# Reading a nanobody interface with a LAGLIDADG homing endonuclease protein

Target, a homing endonuclease LAGLIDADG domain-containing protein (possibly one domain of it): MNSILNPYYVVGFVDGEGCFSITVNRHHGRLLEVRLLFAIELEESDEEILERIRTTLSCGNIYRLIYKSHPKWQPHCKLKVSNIRDISEKVIPFFTKYPLQAKKKLQFEKFCRVARLIKEKRHLGNDNIKEILRIRSEV

Starting nanobody: EVKLVESGGGLVQPGGSLRLSCAASGSISGFLMTGWYRQTPGKQRDLVADIINEDSTNYGDSVKGRFTISRDNTKNTVYLQMNSLKPEDTAVYYCYGWTAYFKSYWGQGTQVTVSS

Predicted starting complex, target first:
């Protein structure tokens, strides 16, 4: 059983190693999907800390990654949270209560703004695409 | 249940300024995002500005550089300073709050009219 971490340790770790990403997939200019992803990718030897972060967040799955185009790289492991339920019920509340302090703060804020659009708008259309792309591009 | 009440609307000449306030009946420190939308008759509500906590701001394109949002968690109040007002800023302005658990709250609106 992996022990939970101090929440501010997780914040510091995510400020350094984490990613809050927004993907907009389109086909012929029409929106097909908007995906939110919270992730941390480390070398496989560091899998234990990812397991403890997952336990502390109470969500996510850990995947093993092998980069065949870079055969000298060690295998990696990646903690991912991509479903909107866990993002809205676990990830966003955690980093709202324990705020990011450095370079991932802006990424998280954009992530929250897009998550709100997904949760509050039943159907995403072309008008929503423009708003999401604007949010992604802000400095 | 938290209630949001707007004030500070009114009639102003073009080029003028107004300051809108939104008072909450309870603590706003639990809101991830607070902000302002505006609406003209027959149209959807448009984003004017929002703020995460007290320092991360976002503005609609038509108001950038003219409007400033701020938030004071100790006073449970959100502010919108509106400068260089134009007739196209005429609308009902709604205060808005959104918690980290995705519950939204809306005020009743305050009318802003910009005309000669």
């Amino acid at each position: 059983m992996n022990s939970i971490l101090n929440p501010y340790y997780v914040v510091g770790f995510v400020d350094g190693e984490g990613c809050f990403s927004i993907t907009v997939n389109r086909h012929h200019g029409r929106l097909l999907e908007v995906r939110l992803l919270f992730a941390i990718e480390l070398e496989e030897s560091d899998e234990e800390i990812l397991e403890r972060i997952r336990t502390t967040l109470s969500c996510g799955n850990i995947y093993r990654l092998i980069y065949k185009s870079h055969p000298k790289w060690q295998p990696h492991c990646k903690l991912k949270v991509s479903n909107i339920r866990d993002i809205s019920e676990k990830v966003i509340p955690f980093f709202t209560k324990y705020p990011l302090q450095a370079k991932k703060k802006l990424q998280f804020e954009k992530f929250c703004r897009v998550a709100r659009l997904i949760k509050e708008k039943r159907h995403l259309g072309n008008d929503n695409i423009k708003e999401i792309l604007r949010i992604r591009s802000e400095v | 249940e938290v209630k949001l009440v707007e004030s500070g609307g009114g009639l102003v000449q073009p080029g003028g300024s107004l300051r809108l306030s939104c008072a909450a009946s309870g603590s706003i420190s639990g809101f991830l995002m607070t902000g302002w939308y505006r609406q003209t008759p027959g149209k959807q509500r448009d984003l004017v500005a929002d703020i995460i906590n007290e320092d991360s701001t976002n503005y609609g394109d038509s108001v950038k550089g003219r409007f400033t949002i701020s938030r004071d968690n100790t006073k449970n109040t959100v502010y919108l300073q509106m400068n260089s007002l134009k007739p196209e800023d005429t609308a009902v302005y709604y205060c808005y709050g959104w918690t980290a658990y995705f519950k939204s709250y809306w005020g009743q609106g305050t009318q802003v009219t910009v005309s000669s």

The site is a mostly helical patch of the target, including the charged K105, E109, R113 and R116 and the uncharged I92, P93, T96 and C112. The nanobody meets it with all three CDR loops and part of its framework.

Every structure and outcome here is computed by a prediction model, not measured. Numbering runs sequentially along each chain, without an antibody scheme. Substitutions are always in the binder, and each round is compared with the baseline, the best design so far.

## Round 1: D50N+I52R+Y96E+A100V

Is this variant predicted to bind better than the baseline?

Result: No, it is a large step backward.

The model cannot place it reliably. N50 lacks the charge that pairs D50 with target R113, and R52 puts a like charge near that arginine. Either could contribute.

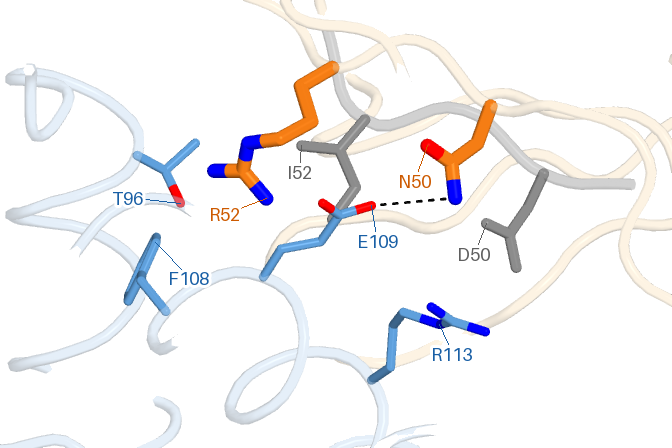
I52R and D50N near target E109 and R113, with old side chains gray, new ones orange and target residues blue. These views use one predicted model apiece and draw its polar contacts as dashes; some don't hold up in repeat predictions, and the text doesn't count them.

## Round 2: D50F+I52L+D55S+S56K

Do these substitutions raise, lower or preserve predicted binding?

Result: They lower it sharply.

No dependable complex emerges. The acids that pair with target R113 and K105 are both gone, as is the serine that hydrogen-bonds to target E109.

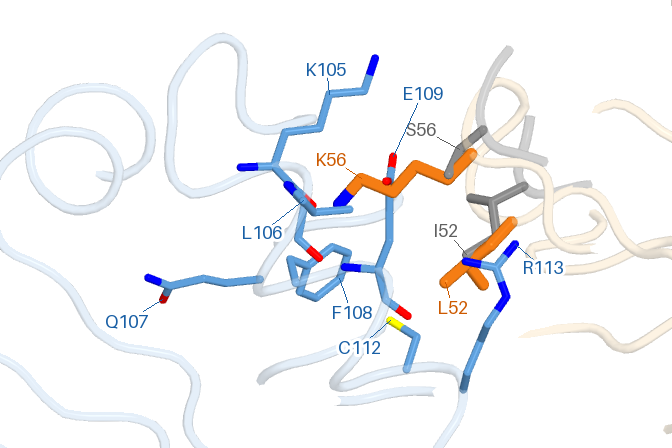
I52L and S56K, laid onto the baseline pose, near target E109 and R113.

## Round 3: M33V+T57S+A100V+Y101D

Is this set likely to make the binder stickier?

Result: No, it is predicted to be far less sticky.

Its placement is uncertain. V33 may reach target R113 and R116 less well than methionine, and D101 swaps a ring against target P93 for a charge.

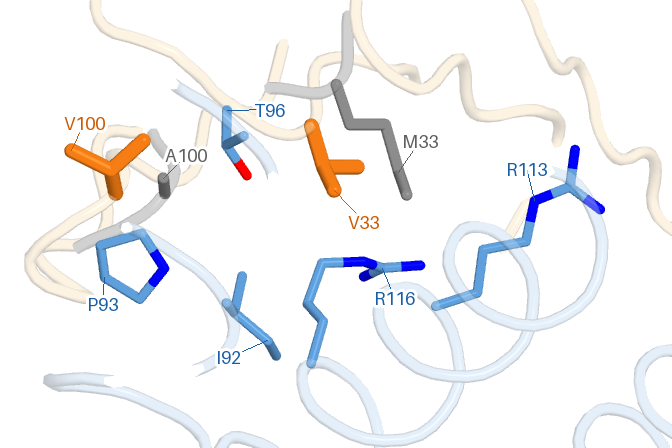
A100V and M33V near target T96, R113 and R116.

## Round 4: D50P+Y59F+Y96W+F102Y

Does this combination tend to improve or spoil predicted binding?

Result: It spoils it badly.

Again the model finds no convincing fit. The aromatic swaps look mild, but W96 lacks the hydroxyl of Y96, which hydrogen-bonds to target R116, and P50 cannot form a salt bridge.

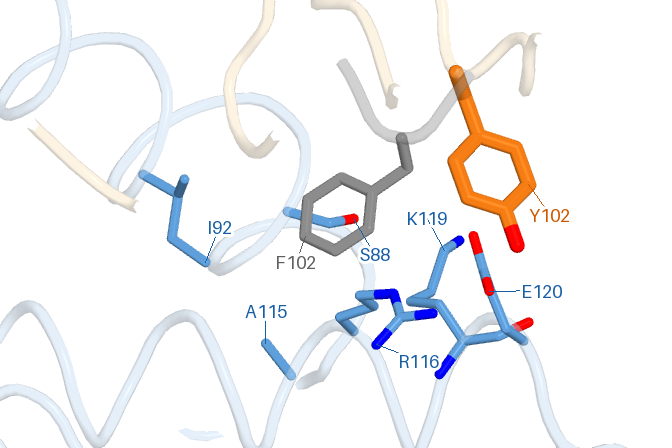
F102Y, laid onto the baseline pose, near target I92, A115 and K119.

## Round 5: A100P+S104T

Does this pair reduce predicted binding?

Result: No, it increases it, and the variant becomes the baseline.

P100 rests on target T96 as alanine does, while T104 grazes target R116 as well as E120. Such small contact changes explain little, though proline may stiffen CDR3.

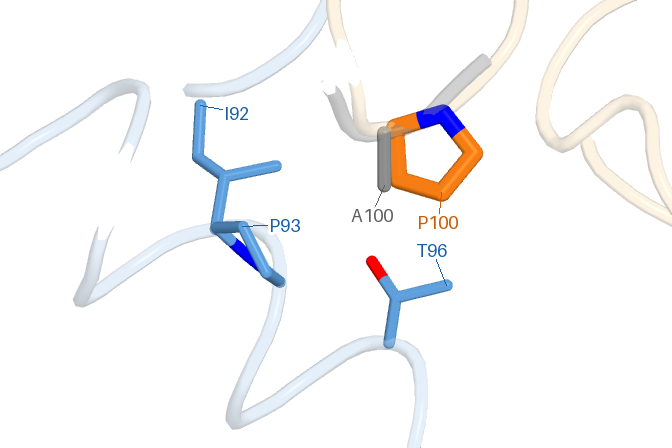
A100P near target I92, P93 and T96.

## Round 6: I52W+S56N+Y96D+T104H

Is this variant a predicted improvement over the baseline?

Result: No, it falls far behind.

It has no reliable placement. D96 gives up the ring lying against target R116, and the bulkier W52 and N56 may crowd target E109 and R113.

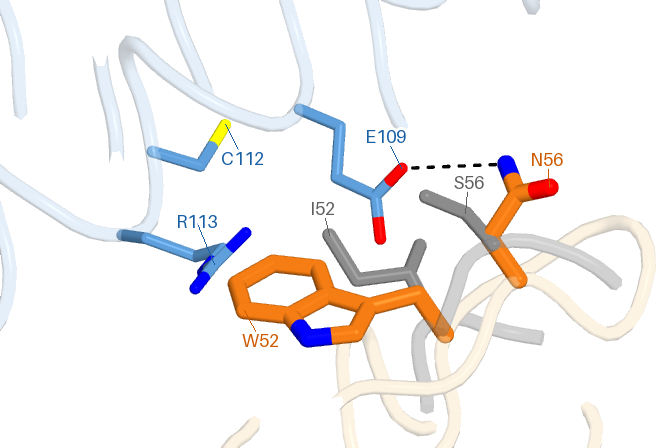
I52W and S56N near target E109, C112 and R113.

## Round 7: L32M+P100S

Does this pair raise, lower or preserve predicted binding?

Result: It lowers it.

M32 keeps leucine's contacts with target T96 and C112. S100, however, only skims T96 and nearby target residues, so looser packing is a plausible cause.

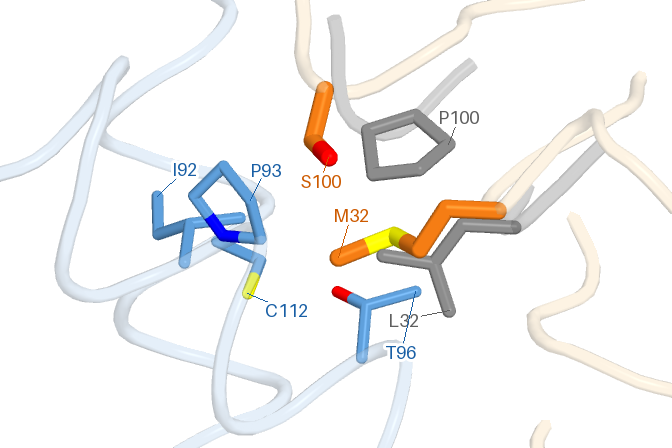
L32M and P100S near target P93, T96 and C112.

## Round 8: I52F+S56T+W98M+F102V

Are these substitutions likely to make the binder stickier?

Result: Yes, it is predicted to be much stickier, and all four carry forward.

F52 lies against target F108, E109 and C112, and T56 keeps the hydrogen bond to E109. The smaller M98 still meets target R116, and V102 retains phenylalanine's contacts. Binder Y101 now reaches target E89, and binder W106 hydrogen-bonds to target E120. A slimmer CDR3 may seat better, but no single substitution can take the credit.

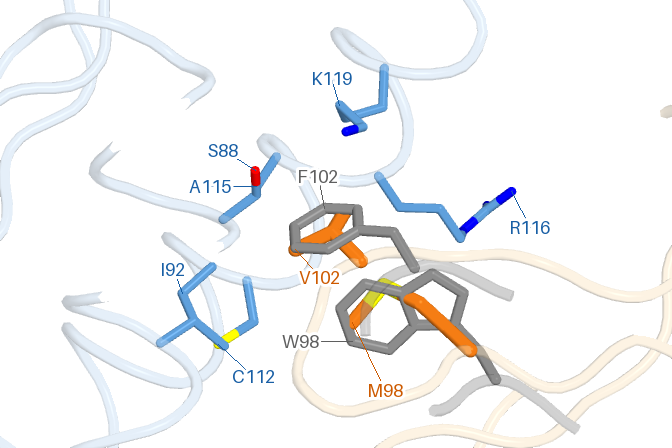
F102V and W98M near target I92, C112, A115 and R116.

## Round 9: N58I+Y59N+P100I+V102I

Does this set tend to improve or spoil predicted binding?

Result: It spoils it considerably.

I58 loses asparagine's hydrogen bond to target R134. I100 adds target P93 and I102 keeps valine's partners, yet binder M33 leaves target R116 and binder Y101 leaves target E89. The extra bulk may shift the fit.

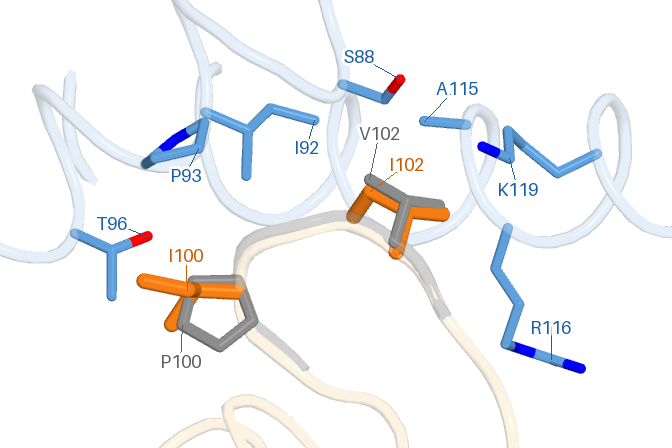
V102I and P100I near target I92, P93, T96 and A115.

## Round 10: M33Q+D50L

Does this pair reduce predicted binding?

Result: Yes, severely.

The model cannot settle on a complex. Both positions face target R113: leucine removes the salt bridge, and glutamine makes a hydrophobic contact polar.

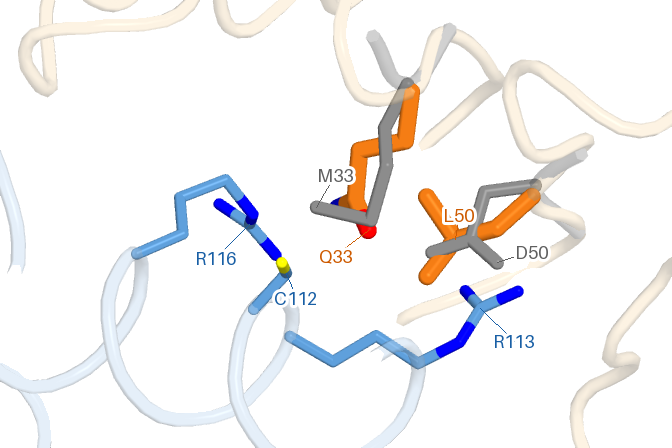
M33Q and D50L, laid onto the baseline pose, near target R113 and R116.

## Round 11: L32T+Y96V+M98V+V102Q

Is this variant predicted to improve on the baseline?

Result: No, it is a major setback.

No trustworthy arrangement appears. Binder positions 96 and 98 both lie against target R116 in the baseline, and two short valines may leave it uncovered. T32 and Q102 also make nonpolar contact points polar.

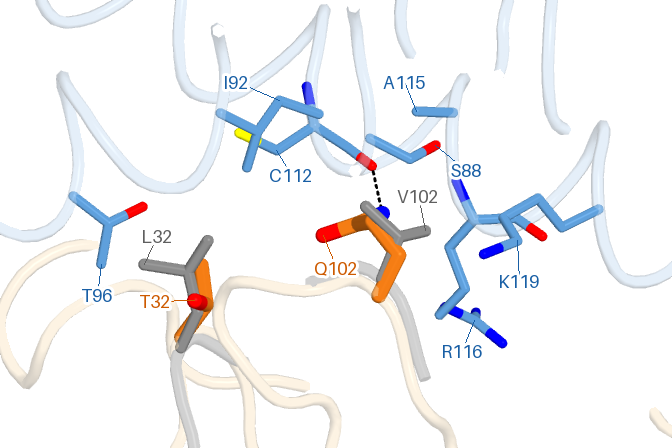
V102Q and L32T near target T96, C112 and R116.

## Round 12: L32V+M33R+N58D+P100A

Does this combination raise, lower or preserve predicted binding?

Result: It lowers it greatly.

Its position on the target is unresolved. R33 brings positive charge toward target R113 and R116, so repulsion is one possible cause.

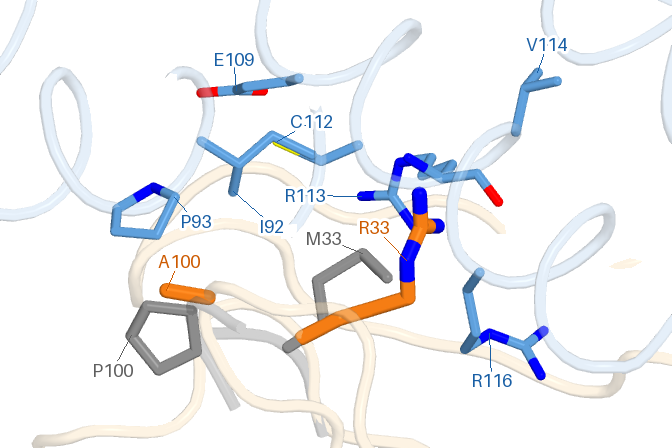
M33R and P100A, laid onto the baseline pose, near target P93, R113 and R116.

## Round 13: G30N+M33I+D55G+N58F

Is this set likely to make the binder stickier?

Result: Yes, it is predicted to be stickier, and this becomes the baseline.

F58 trades the hydrogen bond to target R134 for a spread across target L106, E109 and R113, whose carbon-rich side chains can support a ring. I33 meets target C112 and R113, while N30 and G55 make no lasting contact. Binder Y37 gains target E131 and binder E54 gains target P99, although a few contacts lapse elsewhere. Broader packing may help, but the four changes are not tested apart.

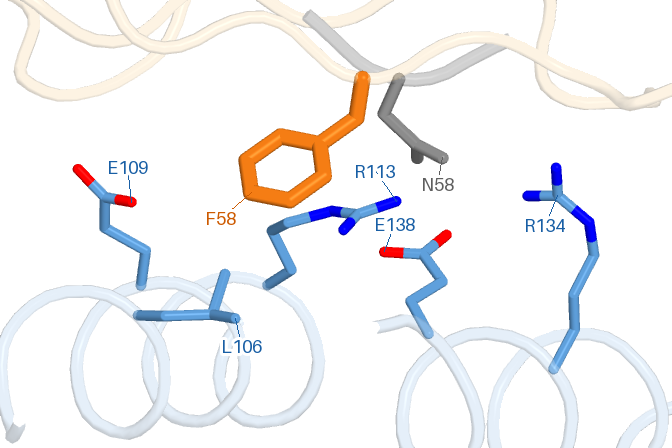
N58F near target L106, E109, R113 and R134.

## Round 14: L32M+E54Y+Y59Q+P100L

Do these substitutions tend to improve or spoil predicted binding?

Result: They tend to spoil it.

M32 adds target I92, L100 adds target P93, and Y54 hydrogen-bonds to target E109. Losing E54's salt bridge to target K105 may outweigh those gains. Q59 also drops a faint contact with target R134.

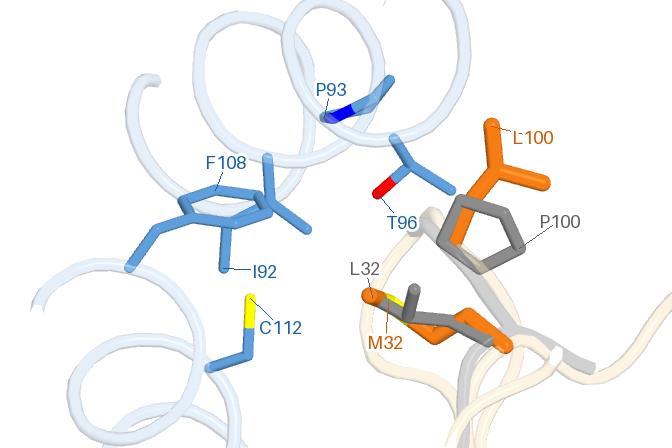
L32M and P100L near target I92, P93 and T96.

## Round 15: P100A+Y101M

Does this pair reduce predicted binding?

Result: No, binding holds about level, and the baseline stays.

A100 still touches target T96, and M101 keeps target P93 while adding E89. In this setting, neither the proline nor the aromatic ring seems essential.

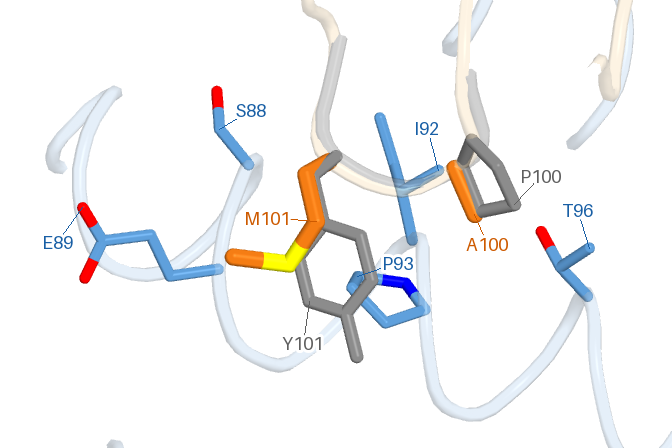
Y101M and P100A near target E89, P93 and T96.

## Round 16: D50G+E54Q+Y96K+Y101L

Is this variant predicted to outdo the baseline?

Result: No, it is much weaker.

The model cannot dock it with confidence. The salt bridges to target R113 and K105 both lose their acids, and K96 sets a like charge beside target R116.

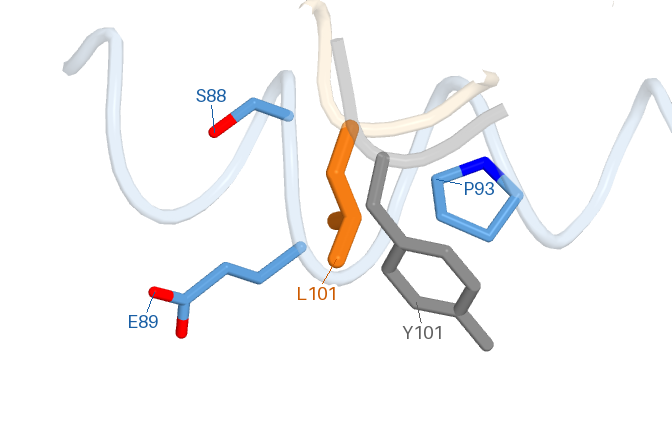
Y101L, laid onto the baseline pose, near target E89 and P93.

## Round 17: I33F+T56V+Y59R+P100V

Does this set raise, lower or preserve predicted binding?

Result: It lowers it steeply.

V56 resembles threonine in shape but lacks the hydroxyl that bonds to target E109. F33 extends to E109 while binder F52 loses target C112 and R113, suggesting that the rings compete for space. V100 adds target P93, and R59 makes no stable contact.

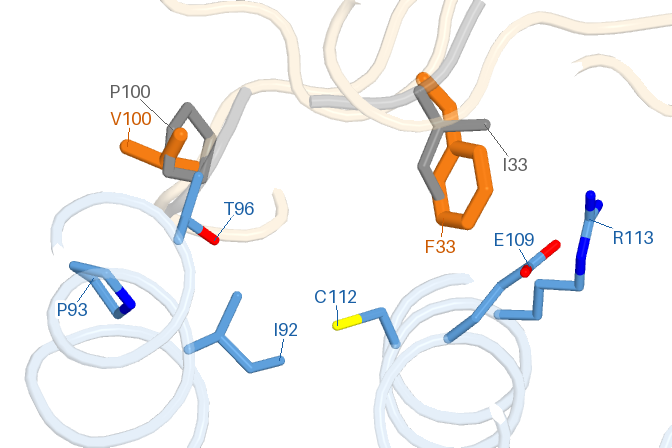
P100V and I33F near target T96, E109, C112 and R113.

## Round 18: L32F+P100H

Is this pair likely to make the binder stickier?

Result: No, it is predicted to be less sticky.

F32 adds target F108 and H100 hydrogen-bonds to target T96, but binder F52 loses target C112. Crowding may cost more than the new contacts supply.

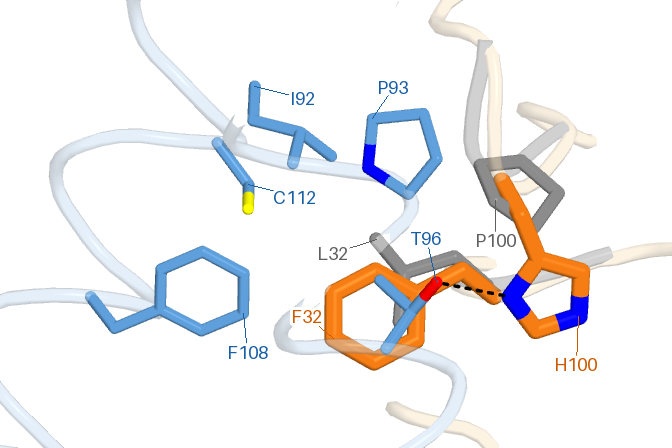
L32F and P100H near target T96, F108 and C112.

## The final design

The best design comes from round 13 and includes the substitutions of rounds 5 and 8. It is predicted to bind far better than the start, with a confidently modelled interface.

Final nanobody: EVKLVESGGGLVQPGGSLRLSCAASGSISNFLITGWYRQTPGKQRDLVADIFNEGTTFYGDSVKGRFTISRDNTKNTVYLQMNSLKPEDTAVYYCYGMTPYVKTYWGQGTQVTVSS

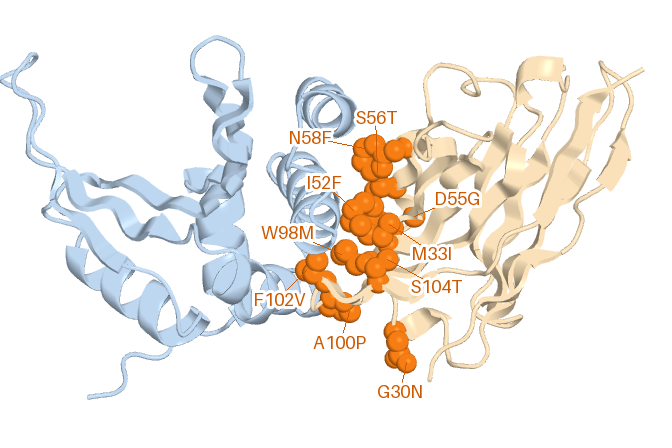
The final complex, with the target pale blue, the binder pale orange and side chains that differ from the start as orange spheres.

## What the target wants

The predictions center on target R113 and R116. They favor an acid at binder position 50 to pair with R113, and binder Y96 against R116 alongside M98. Every variant replacing D50 or Y96 loses its reliable placement, although each carries other substitutions too.

Around target E109, they favor a binder with aromatic rings at 52 and 58, a small hydroxyl side chain at 56, and an acid at 54 to pair with target K105. Moderately sized hydrophobic residues, binder L32, I33 and V102, cover target T96, C112 and A115. Binder position 100 suits compact proline or alanine, and 101 can take tyrosine or methionine. The framework contributes hydrogen bonds too, including Y37 to target R116 and E131, and W106 to target E120.

The predictions argue against removing the salt bridges, aiming positive charge at the two arginines, or adding bulk at binder positions 32, 33 and 100. Since every round changes several residues, these preferences remain inferences.